The target was a type II toxin-antitoxin system RelE/ParE family toxin from the PVC group.

Target sequence: MTRLFLTRRATLDLIEIEDYSTETWGKQTAEAYIGKFETAFGLLRESPDLLRRVPEFSPHLYFYRVGQHWVIACRTDEATFVLTICHGSMDLPSRVAELEPLLMQEVEILASRLRKG

Starting binder sequence: NITSPEERAEVIFYARLIALTTDDPETRREARQLIAETAPSPRMARIFLALSLDPKEAEALARQ

Predicted starting complex, target first:
């Protein structure tokens, strides 16, 4: 079992997905939809190899589809980091190019903290 | 007091980091309590609390 850690951005993304889903479809539908992420995060902790690389977008990033969203992650010895969660309608290559440098910098800091020095 | 998604995310993020890195059991418990109090729904609380467990803790809890 591998540690799964959401960045600050990914934590916010998940909260916003729940807020949007609740406003759009109501609490029960939103709860069921967020349940898909709960299941996915459990699976990704057990089996990180379920994440898929798309080298054309980035040599470092991994992708996993959950409902209408992509979970975008990177893998280190310390953890699998969920960098962000993007709606499937997004232009993923442009989104990745914009965010990857900052998110990878954050990952290096977080991985160091998780090593417990 | 926490009303914005950004503030919730910030509190939950740091509380999870503390829960995973502290050596103090009381601090760890308090951090997890803060996660539960700050999460916007019961399912979100469950998600973030599960992710605040070390893998060894999570495996041991699943056996019980």
């Amino acid at each position: 079992m591998t540690r799964l850690f959401l960045t600050r951005r990914a934590t916010l993304d998940l909260i916003e997905i729940e807020d949007y889903s609740t406003e759009t479809w109501g609490k029960q539908t939103a709860e069921a939809y967020i349940g898909k992420f709960e299941t996915a995060f459990g699976l990704l902790r057990e089996s990180p190899d379920l994440l898929r690389r798309v080298p054309e977008f980035s040599p470092h990033l991994y992708f996993y589809r959950v409902g209408q969203h992509w979970v975008i992650a990177c893998r280190t010895d310390e953890a699998t980091f969920v960098l962000t969660i993007c709606h499937g309608s997004m232009d993923l290559p442009s989104r990745v190019a914009e965010l990857e440098p900052l998110l990878m910098q954050e990952v290096e800091i977080l991985a160091s903290r998780l090593r417990k020095g | 007091n926490i009303t914005s998604p950004e503030e919730r995310a910030e509190v939950i993020f740091y509380a999870r980091l503390i829960a995973l890195t502290t050596d103090d059991p009381e601090t760890r418990r308090e951090a997890r309590q803060l996660i539960a109090e700050t999460a916007p729904s019961p399912r979100m609380a469950r998600i973030f609390l599960a992710l605040s467990l070390d893998p060894k803790e999570a495996e041991a809890l699943a056996r019980q």

All structures and binding changes described here were predicted computationally, and none was measured in the laboratory.

The first variant combined I47V and P55R. Binder I47, in helix 3, packed against target E38 and F41, and P55, in helix 4, against target M1, T2 and R3. When introduced into the starting design, the pair had little effect on predicted binding, and that design remained the reference. V47 kept both contacts, which probably explains its tolerance, while R55 exchanged packing for a hydrogen bond to the target M1 backbone.

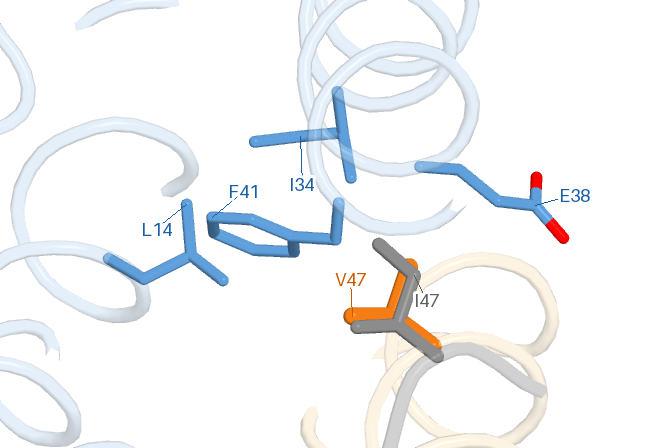
I47V with target L14, I34, E38 and F41; in the close-ups, old side chains are gray, new ones orange and target residues blue. Here and below, any dashes link polar atoms that lie close in one sampled model; the text goes by what most predictions agree on, which may be fewer bonds.

D23Y changed a loop residue with no steady target contact, and the accompanying M44S changed a helix 3 residue lying against target L14, I15, E18 and I34. The target was predicted to find this variant an essentially unchanged partner, and it was not retained. Y23 hydrogen-bonded to the target K116 backbone and S44 to target E18, possibly offsetting the lost packing.

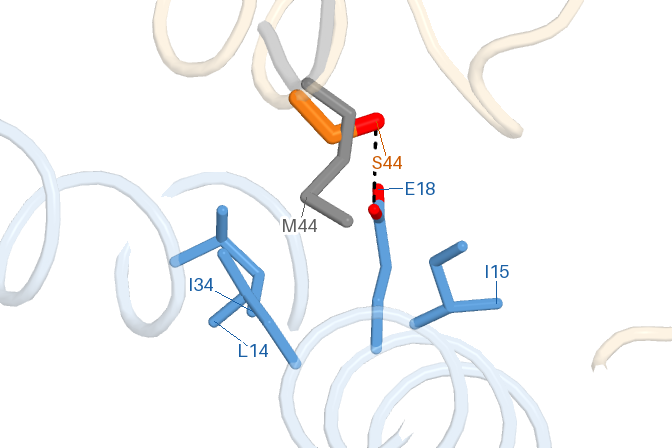
M44S with target L14, I15, E18 and I34.

E26G removed a helix 2 side chain that made no lasting contact with the target. After this substitution, predicted affinity was about the same, and the reference stood. G26 also stayed clear of the target, consistent with a position outside the interface.

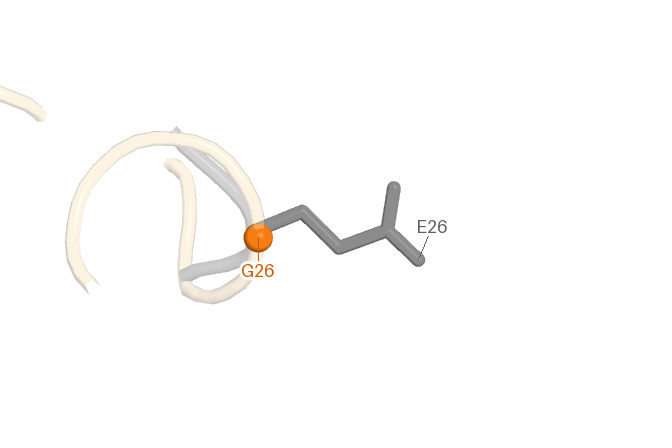
E26G, with no target residue near enough to be drawn.

S41F and I47K were examined together. Binder S41, in a loop, hydrogen-bonded to target E18, while I47 rested on target E38 and F41. The prediction was greatly reduced binding, and the pair was dropped. The binder could not be placed reliably, so no new contacts could be assigned. Losing the hydrogen bond or putting a charge beside the target's aromatic ring could each have been responsible.

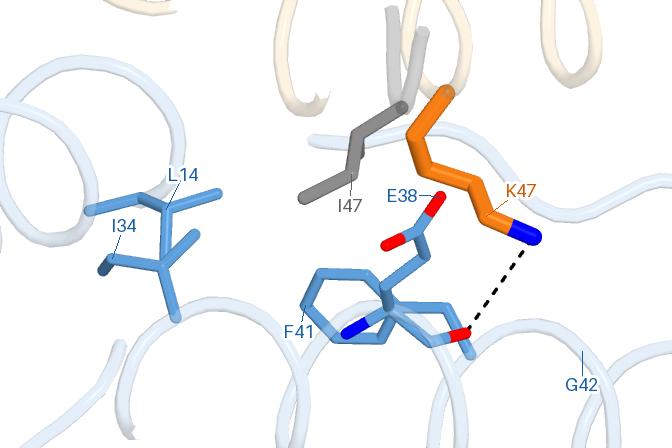
I47K with target L14, I34, E38, F41 and G42.

M44L and L51A both altered helix 3, where M44 covered target L14, I15, E18 and I34, and L51 touched target L4. Together they improved predicted binding, and this variant became the reference. L44 kept all but the L14 contact. A51 now met target L6, as did binder R16 and F48. The smaller residue at 51 may have let the binder settle against this strand, although neither substitution was tested alone.

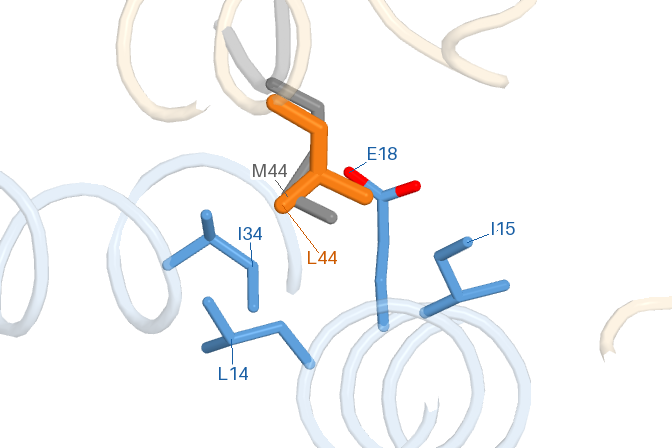
M44L with target L14, I15, E18 and I34.

R43K replaced a helix 3 arginine that formed salt bridges with target E31 and E38 and packed on target I34 and G35. The modelled partnership was about as tight as before, and R43 was kept. Lysine lost the E31 bridge but preserved the rest, suggesting that one bridge from a long, positive side chain sufficed.

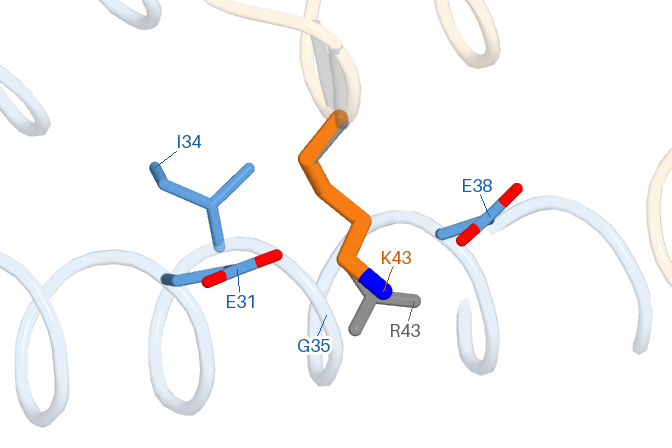
R43K with target E31, I34, G35 and E38.

R16F was paired with R43Y. Binder R16, in helix 1, packed on target L6 and hydrogen-bonded to its backbone and to target T11; R43 bridged target E31 and E38. After these substitutions, predicted affinity was lower, and neither was kept. F16 lay against target F5 and L6, and Y43 against target E31 and I34, while binder L44 and F48 lost some packing. The missing salt bridges or the bulk of the rings may have outweighed the new contacts.

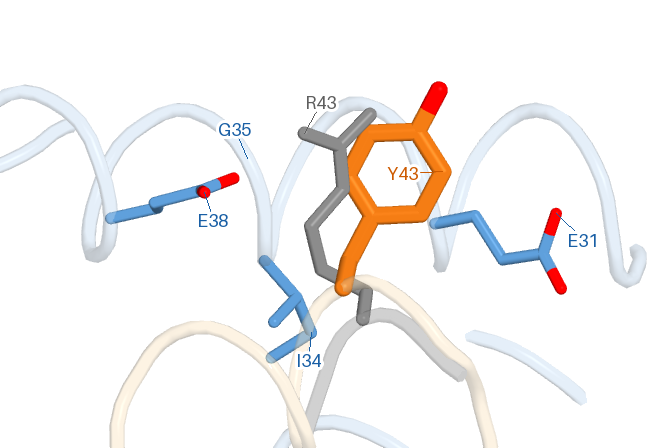
R43Y with target E31, I34, G35 and E38.

E10R and L44F were examined next. Binder E10, in helix 1, formed a salt bridge with target R8, and L44 contacted target I15, E18 and I34. The prediction was reduced binding, leaving the reference unchanged. R10 placed a positive charge beside target R8, and F44 touched only target L14 and I15. Repulsion was a plausible cause, though a poor fit of the ring could also have contributed.

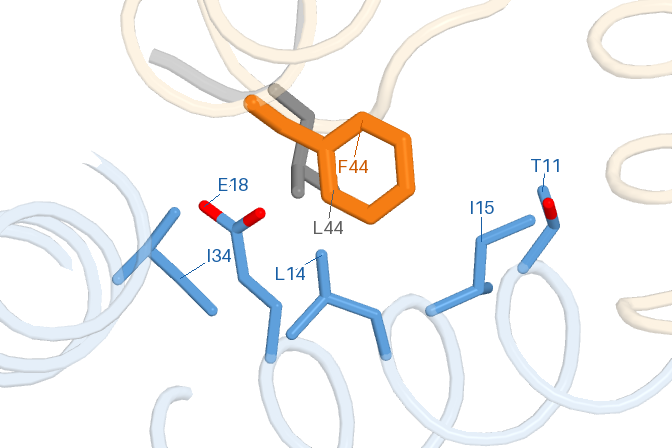
L44F with target T11, L14, I15, E18 and I34.

I12V shortened a helix 1 residue resting on target T11, while I47L reshaped the one against target E38 and F41. When introduced together, they impaired predicted binding and were discarded. V12 still touched T11, and L47 added target L14 and F37 to its neighbors. The contacts did not explain the decline.

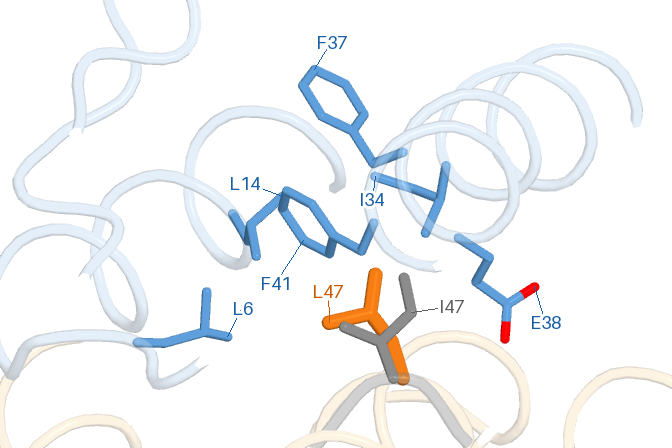
I47L with target L6, L14, I34, F37, E38 and F41.

A9G was combined with R46H. Binder A9, in helix 1, packed on target T11 and L12, and R46, in helix 3, formed a salt bridge with target E38. The target was predicted to find this variant a looser partner, so it was set aside. G9 only grazed target T11 and I15, and H46 scarcely reached E38. Either loss could have mattered, and glycine may also have destabilized the helix.

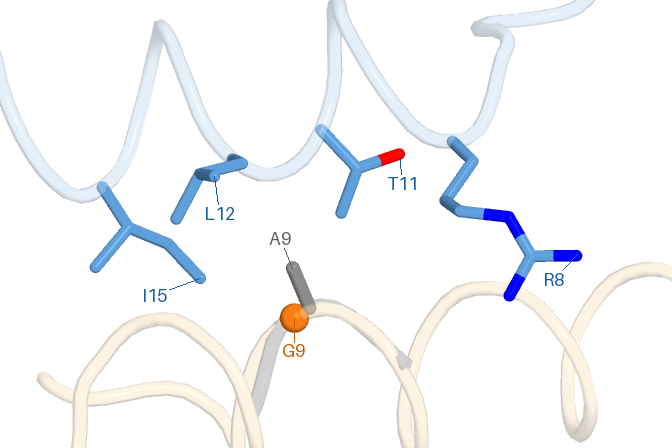
A9G with target R8, T11, L12 and I15.

R8I and F13A both lay in helix 1. Binder R8 only brushed target I15, whereas F13 contacted target F5, T7, R8 and L110. After these substitutions, predicted affinity was about the same, and the reference stood. A13 retained only target R8, but binder I8 and P5 now packed on target I15, perhaps compensating for the missing ring.

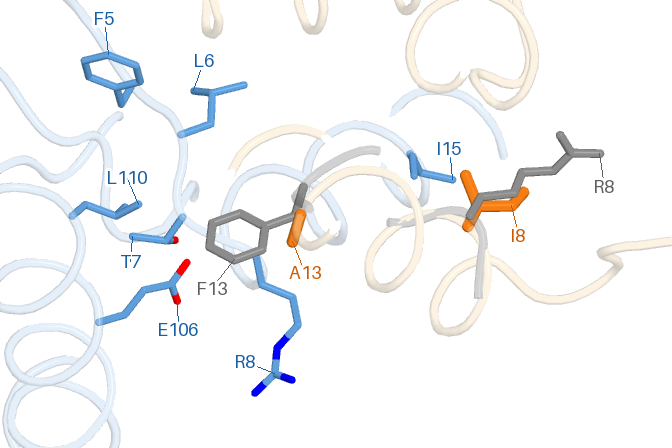
F13A and R8I with target F5, L6, T7, R8, I15, E106 and L110.

R16M was examined alone, replacing the arginine that packed on target L6 and hydrogen-bonded to its backbone and to target T11. The prediction was enhanced binding, and the variant became the reference. M16 gave up those bonds and packed on target F5. A flexible, uncharged side chain probably suited this largely nonpolar strand better than a charge that was costly to bury.

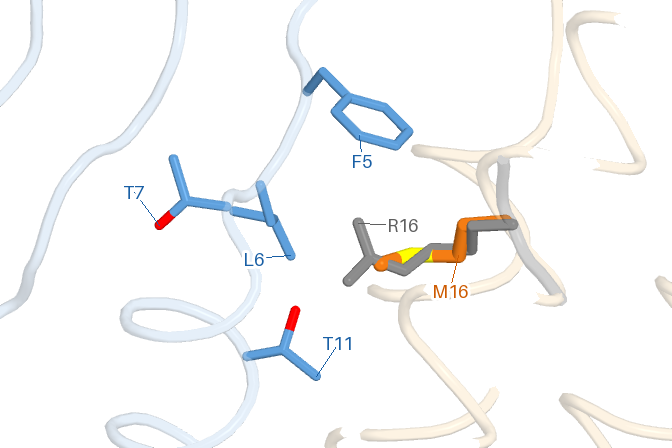
R16M with target F5, L6, T7 and T11.

I12S put a small polar residue in place of the isoleucine against target T11. It had little effect on predicted binding and was not carried forward. S12 made only marginal contact, while binder M16 extended onto target L6 and T11, possibly filling in. This tolerance suggested that I47L had been the costlier partner of I12V, albeit in an earlier reference.

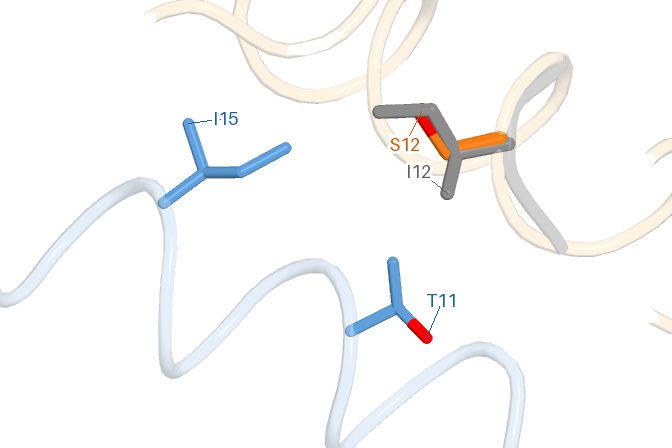
I12S with target T11 and I15.

L20A was combined with L53M. Binder L20, in helix 1, packed on target F5 and L114, while L53, in a loop, had no stable target contact. The target was predicted to find this variant a tighter partner, and it became the reference. A20 barely reached the target, but the M53 backbone hydrogen-bonded to target R3. Binder M16 gained target L6 and T11, and T21 gained target L114, suggesting a modest reseating of the binder.

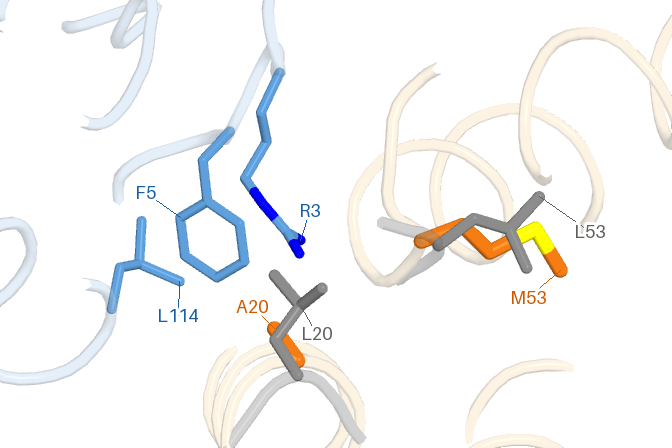
L20A and L53M with target R3, F5 and L114.

T21R and S52I changed the ends of helices 1 and 3. Binder T21 packed on target R113 and L114, and S52 lightly touched target R3. After these substitutions, predicted affinity was lower, and both were dropped. R21 contacted only R113, I52 merely grazed target F5, and binder M16, R43 and I47 each lost some packing. The larger side chains may have displaced the binder, with repulsion from target R113 another possibility.

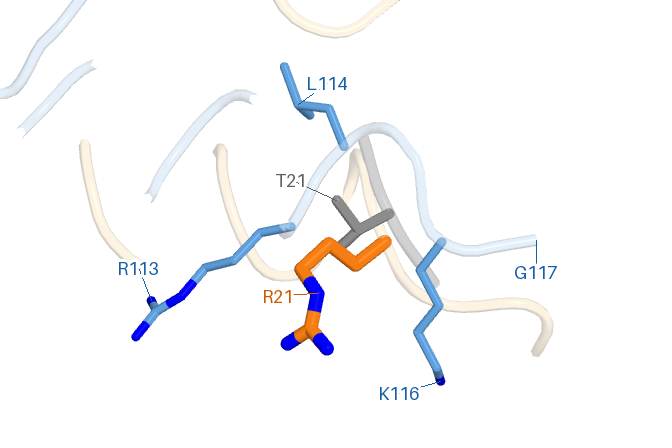
T21R with target R113, L114, K116 and G117.

M53L restored the original leucine in the loop whose backbone hydrogen-bonded to target R3. The prediction was reduced binding, so M53 was kept. L53 lost that bond, and binder P55 and A58 lost contact with target T2 and R45, respectively. Methionine therefore contributed in this background, probably by positioning the loop and helix 4.

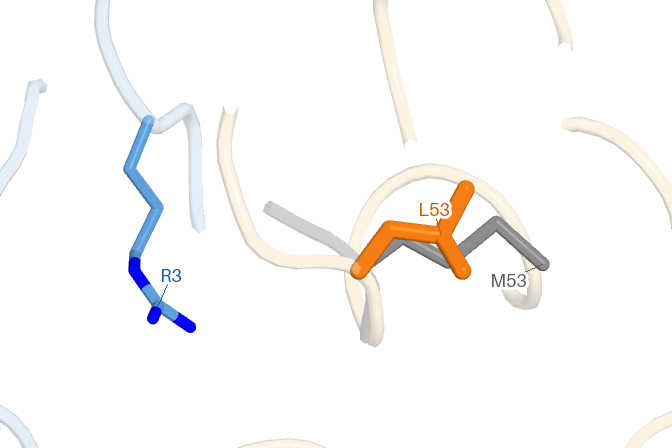
M53L with target R3.

The best design carried R16M, L20A, M44L, L51A and L53M. Its predicted binding was far stronger than that of the starting design, and its interface was modelled with confidence.

Final binder sequence: NITSPEERAEVIFYAMLIAATTDDPETRREARQLIAETAPSPRLARIFLAASMDPKEAEALARQ

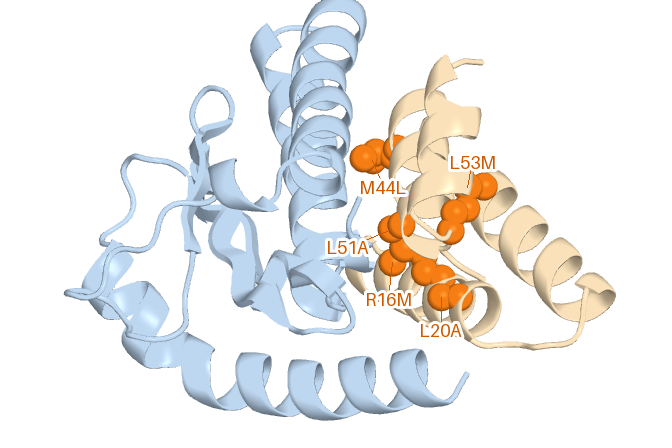
The final complex, with the target in pale blue, the binder in pale orange and side chains differing from the start as orange spheres.

Overall, the predictions favored nonpolar packing bordered by complementary charges. Binder M16, F48 and A51 covered the target strand at F5 and L6, and L44, I47 and F48 covered the helical surface formed by target L14, I15, I34, F37 and F41. The best single-substitution evidence supported methionine at binder 16 and at 53, beside target R3. Small residues at 20 and 51 and leucine at 44 were favored only within pairs. Charge matching called for an acid at binder 10, facing target R8, and arginine or lysine at 43 and arginine at 46, facing target E38. Binder 12 and 26 tolerated smaller residues.

The predictions argued against leucine at 53 and, on paired evidence only, against aromatic rings at 16, 41, 43 and 44, lysine or leucine at 47, arginine at 10 or 21, glycine at 9, histidine at 46 and isoleucine at 52.